The target is the ribonuclease P protein component from a Bacteroidota bacterium.

Target sequence: MRQTFRKEERLKSGRVIKMLFSHGNTFLLHPFRVNWISSAGESKYPARVLVGVSKKNIKKASERNHLKRLCREAYRKNKYLLYDYLEGRNINCDFSMIYIGRSKPDYTTVEKKIILLLKRLISELDLQPAENKTL

Starting nanobody, numbered sequentially along the chain: QVQLVESGGGLVQPGGRLRLSCAASGFIEKIAARQWYRQSPGTERELVAAITRKSKYTDYGDSVKGRFTISRDNAKTTVYLEMNSLKPEDTATYYCSALDIRGHYWGRGTQVTVSS

Computed backbone of the complex, before any changes:
Amino acid sequence: MRQTFRKEERLKSGRVIKMLFSHGNTFLLHPFRVNWISSAGESKYPARVLVGVSKKNIKKASERNHLKRLCREAYRKNKYLLYDYLEGRNINCDFSMIYIGRSKPDYTTVEKKIILLLKRLISELDLQPAENKTL
Amino acid sequence: QVQLVESGGGLVQPGGRLRLSCAASGFIEKIAARQWYRQSPGTERELVAAITRKSKYTDYGDSVKGRFTISRDNAKTTVYLEMNSLKPEDTATYYCSALDIRGHYWGRGTQVTVSS
Repeated sequence: MRQTFRKEERLKSGRVIKMLFSHGNTFLLHPFRVNWISSAGESKYPARVLVGVSKKNIKKASERNHLKRLCREAYRKNKYLLYDYLEGRNINCDFSMIYIGRSKPDYTTVEKKIILLLKRLISELDLQPAENKTL
Repeated sequence: QVQLVESGGGLVQPGGRLRLSCAASGFIEKIAARQWYRQSPGTERELVAAITRKSKYTDYGDSVKGRFTISRDNAKTTVYLEMNSLKPEDTATYYCSALDIRGHYWGRGTQVTVSS
């Protein structure tokens, strides 16, 4: 039985992906590189994610696909940390997580790093000021 | 610091229904989501349903979508799983989970058996 993202939770638009990489914020939390943009859009879900694995570092397609599956599963179980934050701020987030390591980690290792990645993303978002409504 | 207690499991015939409950105690204000997982012998534990702190977002595993509903009470201490149109394939130990920034807290599970 396979669990997958809803279509609305996947970042698929080429235009948005290009904007993410050209204008988005970036951080490194080895073995992941993250690009992200926040917005005040109307979306069914508060975040859309692109999961990638570097071809340069992991050359076999079957190994890249397995690692993507591990990342997606770990994200699926833990994404609600991010969703809860975005819900509280009433904002949306588009982001990528690109695996740039050379090792082939197990699920436990991937999950630990993705939780840290989500914590770091929340911290980055929290540094952006909310729209100022001085009263 | 969070304790979770499941109840409502049991034996039911195919096509039947059950309602599972998960009571949370302890410091629950920082819990980002409440979830239901299940595990059959020889399989990995799988996510069945999830609900965010403010109940704005819910999610379901593909095999239970449209048959199961996650909800919570007004006090937000108890989370429910309404299970309808039960199938033998739904036989599993069901675990509730609370997710915060440190990870998952787990209950000890409740057995659901769907058999004629």

All structures and binding effects here are model predictions, and experiments might show otherwise.

Trial 1 puts asparagine in place of the binder's Arg53 (CDR2) and glutamate in place of Asp100 (CDR3). The design ranks about the same, so the starting sequence remains the running best. Arg53 forms a salt bridge with target Asp84, which asparagine hardly reaches, and either acid at position 100 only grazes target Leu81. The salt bridge may therefore be dispensable here.

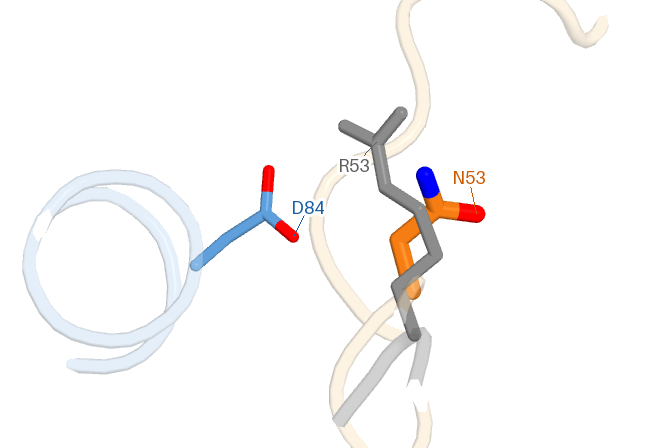
Asparagine in place of Arg53 near target Asp84, with the old side chain gray, the new one orange and target residues blue. The close-ups each come from a single predicted structure, whose polar contacts are dashed; the description keeps to bonds found in a majority of the models.

With arginine in place of His104 in CDR3, trial 2 is predicted to bind more tightly and becomes the running best. Histidine only brushes target Lys77 and Asn78, whereas arginine hydrogen-bonds to the Lys77 backbone. Its longer reach probably explains the gain, despite a lost backbone hydrogen bond between binder Leu47 and target Gln3.

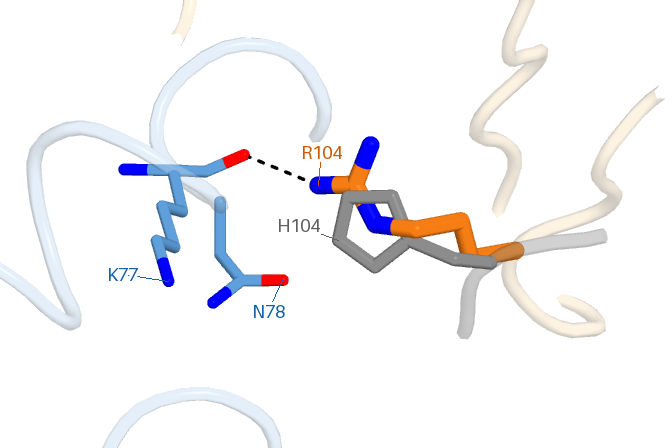
Arginine in place of His104, with target Lys77 and Asn78.

Trial 3 combines lysine in place of Ala33 (CDR1) with valine in place of Tyr57 (CDR2). It ranks far lower and is discarded. In the running best, Ala33 rests on target Tyr80, and Tyr57 lies against target Lys44, Tyr45, Pro46 and Glu87. The variant cannot be placed reliably, so crowding by lysine and lost packing with valine are only possibilities.

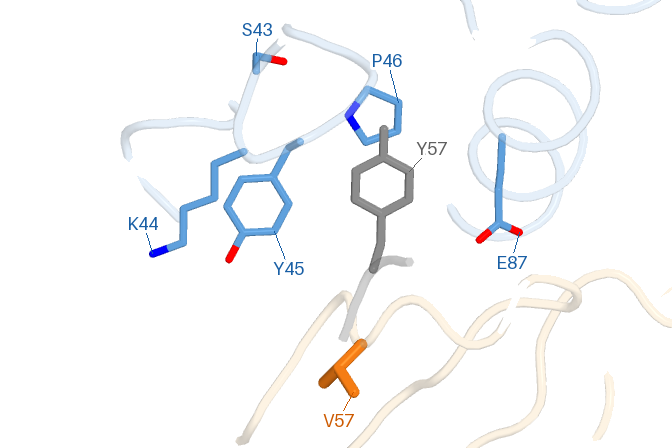
Valine in place of Tyr57, overlaid on the earlier pose, with target Lys44, Tyr45, Pro46 and Glu87.

In trial 4, CDR2 takes leucine in place of Ala50 and alanine in place of Asp59. The modelled interaction gets much weaker, and neither is kept. No dependable pose emerges, but alanine cannot reproduce the salt bridges of Asp59 with target Arg6 and Lys79 or its hydrogen bond to target Tyr80. Leucine may also be too large where Ala50 meets that ring.

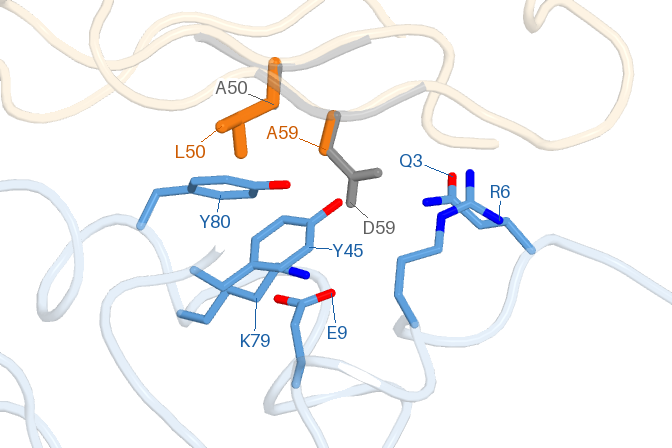
Alanine in place of Asp59 and leucine in place of Ala50, overlaid on the earlier pose, with target Arg6, Lys79 and Tyr80.

Tryptophan in place of Gln35 (CDR1), in trial 5, ranks far lower and is dropped. It packs against target Tyr80, which glutamine scarcely touches, but binder Asp59 loses its bonds to target Lys79 and Tyr80. The bulky ring seems to gain contact at the expense of more valuable polar interactions.

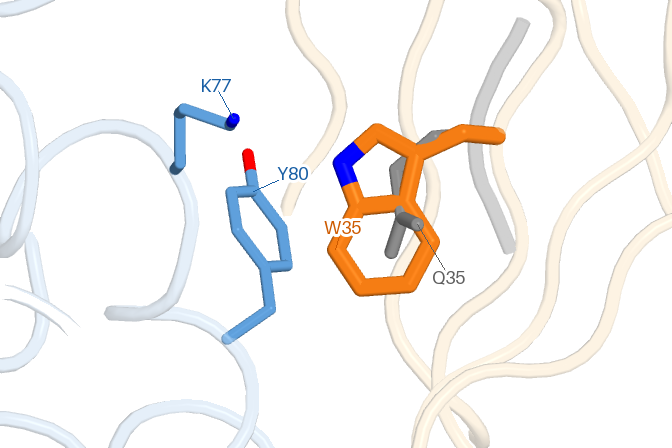
Tryptophan in place of Gln35, with target Lys77 and Tyr80.

Trial 6 introduces serine in place of Lys30 (CDR1) and leucine in place of Ile101 (CDR3). The modelled interaction gets stronger, making this the running best. Neither residue at position 30 contacts the target steadily, and leucine keeps isoleucine's packing and backbone hydrogen bond with target Lys119, so these contacts do not explain the gain. Elsewhere, binder Ala32 gains packing on target Leu81, Gln35 bonds to the target Lys77 backbone, and Arg53 trades backbone hydrogen bonds for a salt bridge with target Asp84.

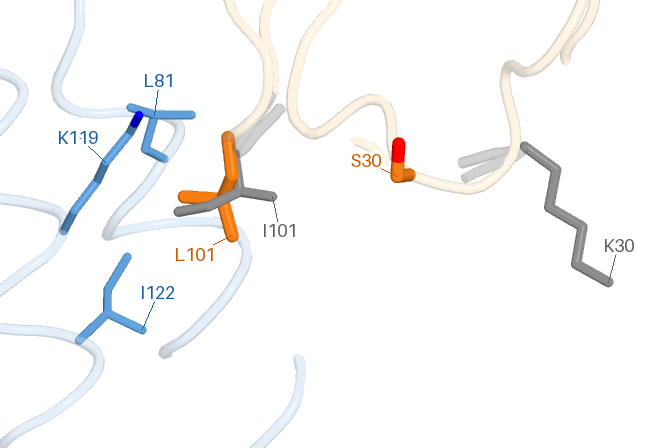
Leucine in place of Ile101 and serine in place of Lys30, with target Leu81, Lys119 and Ile122.

For trial 7, leucine in place of Lys54 in CDR2 leaves the ranking essentially level and is not adopted. Lysine only skims target Glu87 and Gly88, while leucine packs against Glu87. Nonpolar contact with this acidic residue apparently adds little.

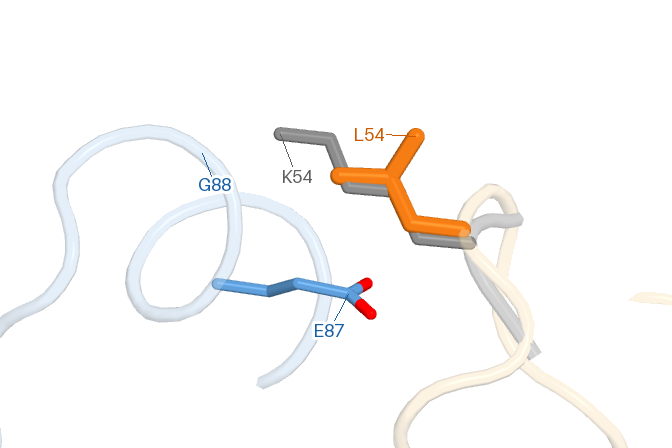
Leucine in place of Lys54, with target Glu87 and Gly88.

Trial 8 uses histidine in place of both Ala33 and Tyr57. Predicted binding is much weaker, and the running best stands. His57 retains packing on target Tyr45, Tyr80 and Tyr83, but exchanges a hydrogen bond to target Glu9 for one to the target Lys44 backbone. His33 adds contact with target Asp84 while binder Ala32 leaves target Leu81, which may reflect crowding.

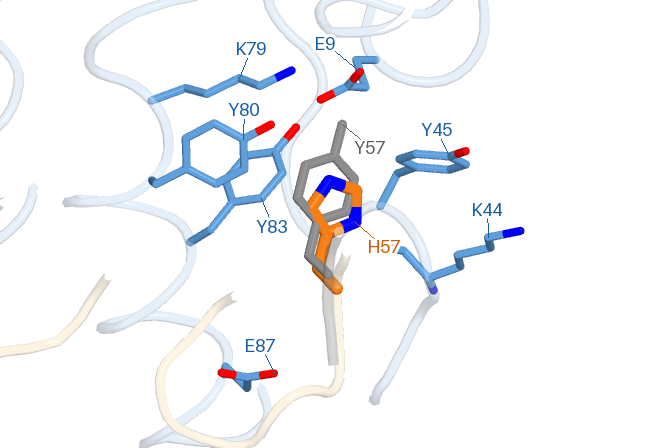
Histidine in place of Tyr57, with target Glu9, Lys44, Tyr45, Tyr80 and Tyr83.

Serine in place of Lys54 and isoleucine in place of Leu101 make up trial 9, which ranks higher and becomes the running best. Ser54 hydrogen-bonds to target Glu87, and binder Tyr57 gains a hydrogen bond to the target Lys44 backbone. The restored Ile101 meets target Lys119 as leucine does. The serine hydroxyl is thus the likelier contributor, although this trial does not isolate it.

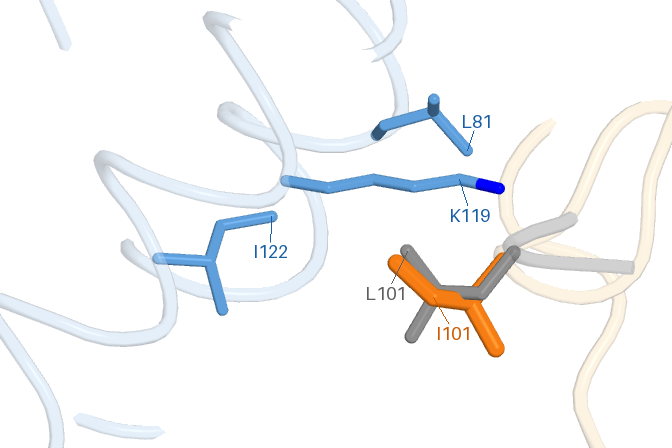
Isoleucine in place of Leu101, with target Leu81, Lys119 and Ile122.

Trial 10, with arginine in place of Tyr57 and methionine in place of Leu99 (CDR3), is predicted to bind far more weakly and is set aside. Arg57 gains a salt bridge with target Glu87 but gives up target Tyr45 and Tyr83. Met99 keeps target Asn78 but shifts from target Leu81 to Ile115. Either loss of hydrophobic packing could outweigh the new charge pair.

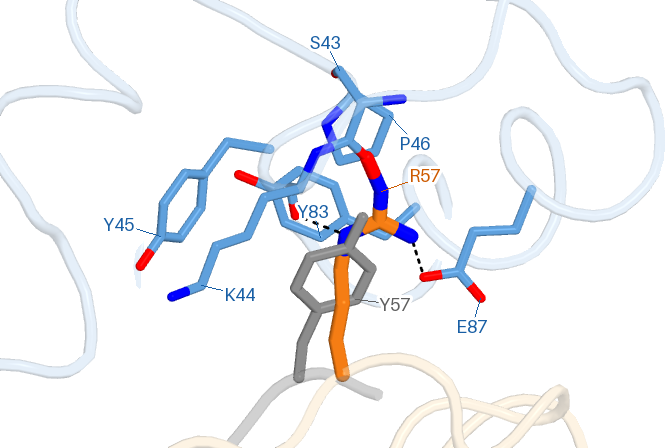
Arginine in place of Tyr57, with target Lys44, Tyr45, Pro46, Tyr83 and Glu87.

In trial 11, serine in place of Ala32 (CDR1) makes the modelled interaction much weaker, so alanine stays. Alanine packs against target Leu81 and Asp84. Serine hydrogen-bonds to Asp84 but leaves Leu81, and binder Arg53 loses its salt bridge. This suggests that the small nonpolar contact is worth more than an added hydrogen bond.

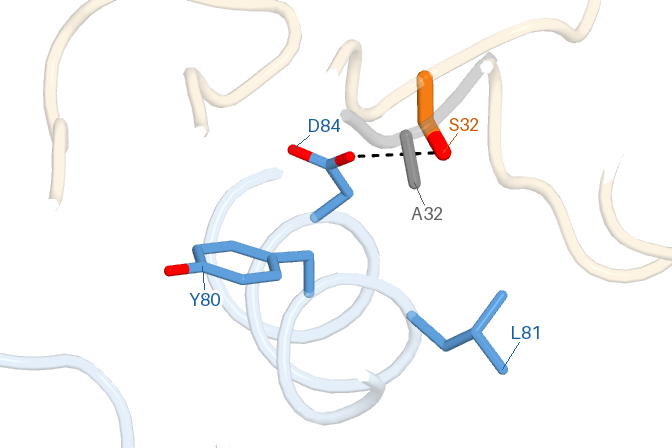
Serine in place of Ala32, with target Tyr80, Leu81 and Asp84.

Trial 12 pairs proline in place of Ala33 with glutamate in place of Asp59. The pair ranks far lower and is not retained. Glutamate preserves the bonds to target Lys79 and Tyr80 but loses the salt bridge with target Arg6, so charge alone may not suffice. Proline adds contact with target Asp84, while binder Ala32 again parts from target Leu81.

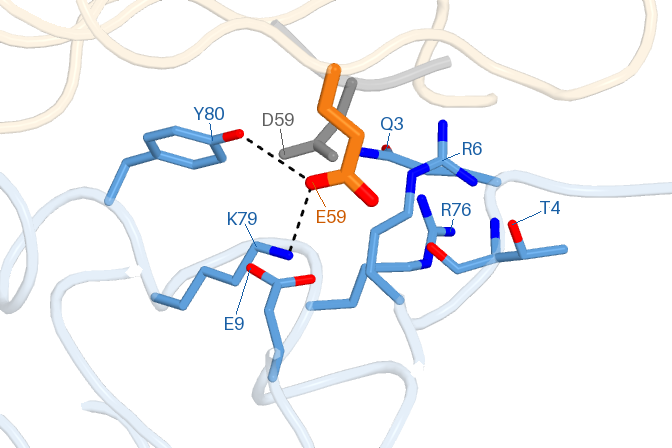
Glutamate in place of Asp59, with target Arg6, Glu9, Lys79 and Tyr80.

With asparagine in place of Tyr57 and tyrosine in place of Ile101, trial 13 ranks lower and is rejected. Asn57 still reaches target Lys44, Tyr45 and Tyr83, but no longer covers target Pro46 and Glu87. Tyr101 preserves the contacts with target Lys119. Reduced packing at position 57 is a plausible cause, though not an isolated one.

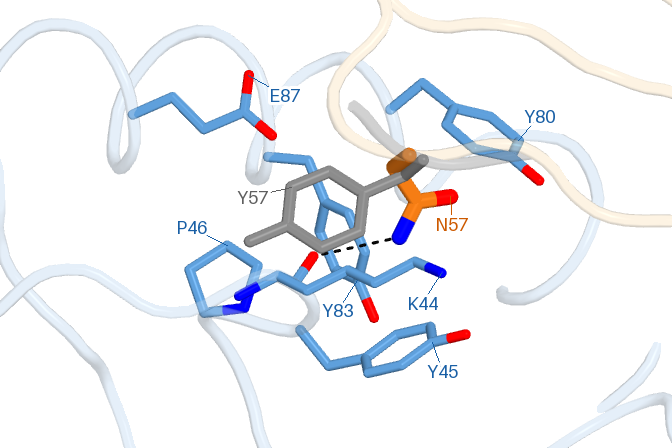
Asparagine in place of Tyr57, with target Lys44, Tyr45, Pro46, Tyr83 and Glu87.

Trial 14 places leucine in place of Ser54 and glutamine in place of Arg104. The modelled interaction weakens sharply, leaving the running best unchanged. Leucine meets target Glu87 through packing and a backbone hydrogen bond, without serine's hydroxyl. Glutamine loses arginine's hydrogen bonds to target Lys77 and Asn78, and binder Gln35, Tyr37 and Leu47 also let go of Lys77. Both mutations may contribute.

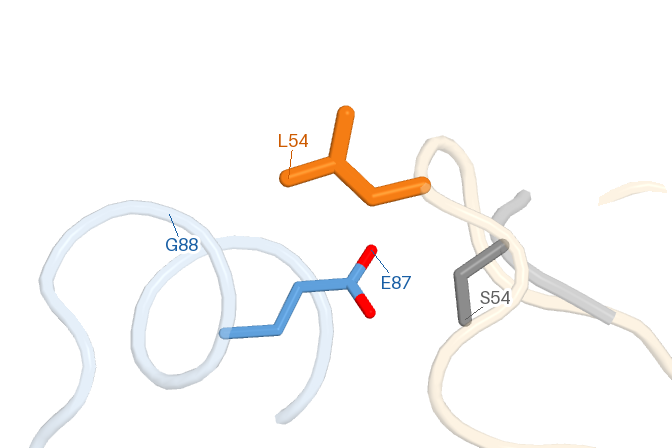
Leucine in place of Ser54, with target Glu87 and Gly88.

Serine in place of Ala33 and tyrosine in place of Ala50, in trial 15, give far weaker predicted binding and are discarded. Both keep contact with target Tyr80, with serine adding hydrogen bonds to target Asp84 and tyrosine reaching target Tyr83. However, the pose shifts, and binder Ala32 and Gln35 lose their hold on target Leu81, Asp84 and Lys77. The larger side chains probably do not fit the earlier arrangement.

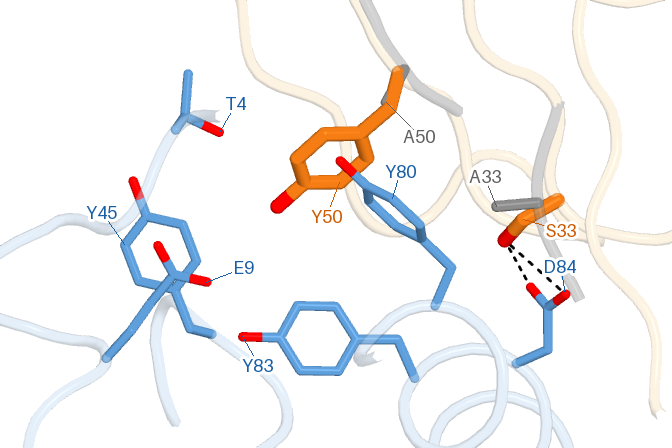
Tyrosine in place of Ala50 and serine in place of Ala33, with the old binder overlaid on the new pose, near target Tyr80, Tyr83 and Asp84.

Trial 16 carries lysine in place of Ala32 and tryptophan in place of Arg104. It ranks far lower and is dropped. Lysine forms a salt bridge with target Asp84 but, like serine, abandons target Leu81. Tryptophan packs on target Lys77 and bonds to target Asn78, yet both it and binder Gln35 lack the hydrogen bonds to the Lys77 backbone. The new contacts appear to be poor substitutes.

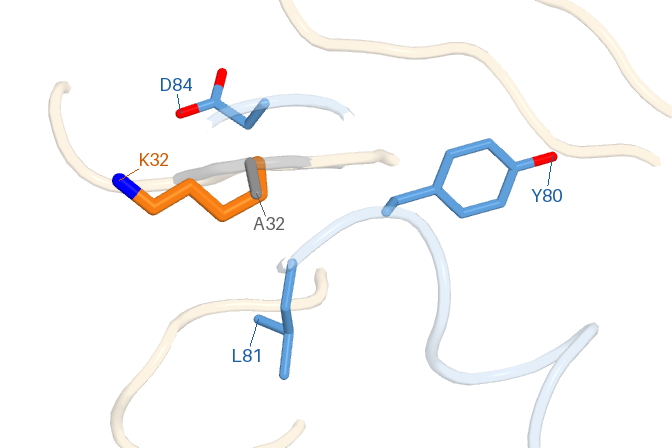
Lysine in place of Ala32, with target Tyr80, Leu81 and Asp84.

Arginine in place of Leu99 leaves trial 17 predicted to bind much more weakly, so leucine stays. Leucine packs against target Asn78 and Leu81, while the variant has no trustworthy pose. A long, charged side chain is presumably ill suited to this partly nonpolar spot.

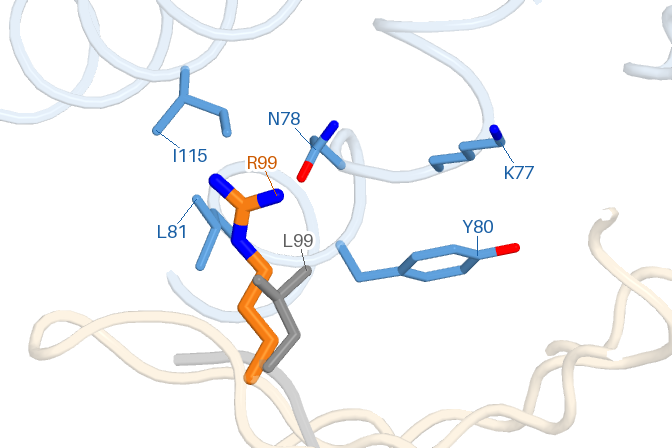
Arginine in place of Leu99, overlaid on the earlier pose, with target Lys77, Asn78, Leu81 and Ile115.

In trial 18, alanine in place of Ser54 ranks far lower and is not kept. Alanine touches target Glu87 but cannot replace serine's hydrogen bond, and binder Tyr57 loses its bond to the target Lys44 backbone. Since only the hydroxyl is removed, this supports its part in the gain of trial 9.

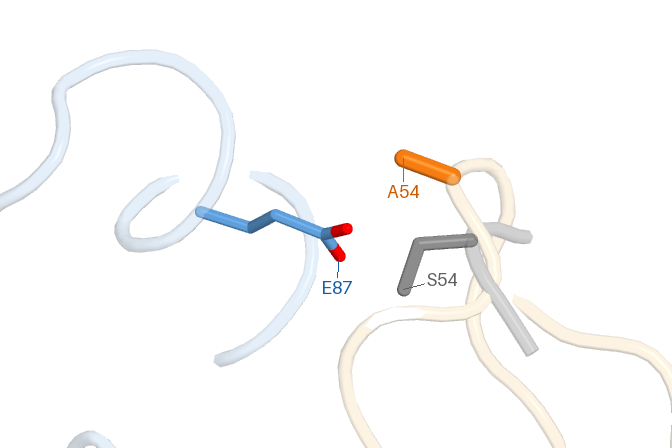
Alanine in place of Ser54, with target Glu87.

The best design overall comes from trial 9 and carries serine in place of both Lys30 and Lys54, and arginine in place of His104. It ranks far higher than the start, with a confidently predicted interface.

Final sequence: QVQLVESGGGLVQPGGRLRLSCAASGFIESIAARQWYRQSPGTERELVAAITRSSKYTDYGDSVKGRFTISRDNAKTTVYLEMNSLKPEDTATYYCSALDIRGRYWGRGTQVTVSS

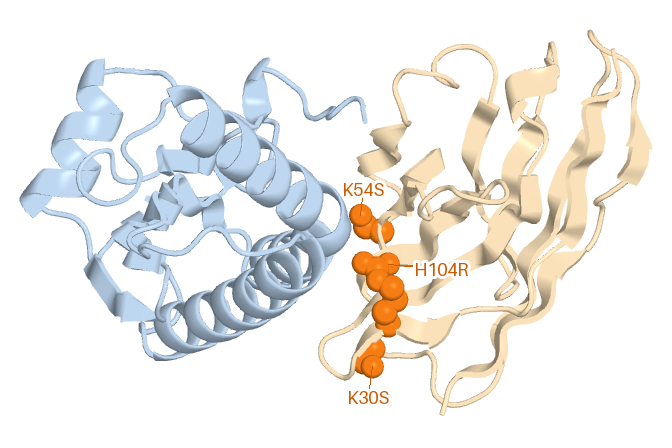
The final complex, with the target pale blue, the binder pale orange and side chains that differ from the start as orange spheres.

The predictions favor a binder that fits closely against the target's helical stretch from Lys77 to Glu87. Small or nonpolar side chains suit its middle: alanine at binder positions 33 and 50 against target Tyr80, and Ala32 and Leu99 against target Leu81. Binder Tyr57 supplies a broad ring against target Tyr45, Pro46 and Tyr83, and position 101 reaches target Lys119 with isoleucine or leucine. Around these, the favored polar anchors are binder Asp59 for target Arg6, Lys79 and Tyr80, Ser54 for target Glu87, and Gln35 and Arg104 for the target Lys77 backbone. The evidence for positions 33, 50, 57 and 59 comes only from paired mutations.

The predictions disfavor added bulk around target Tyr80, polar or charged side chains facing target Leu81, and removal of the Ser54 hydroxyl. New salt bridges or hydrogen bonds do not appear to help when they cost the existing packing.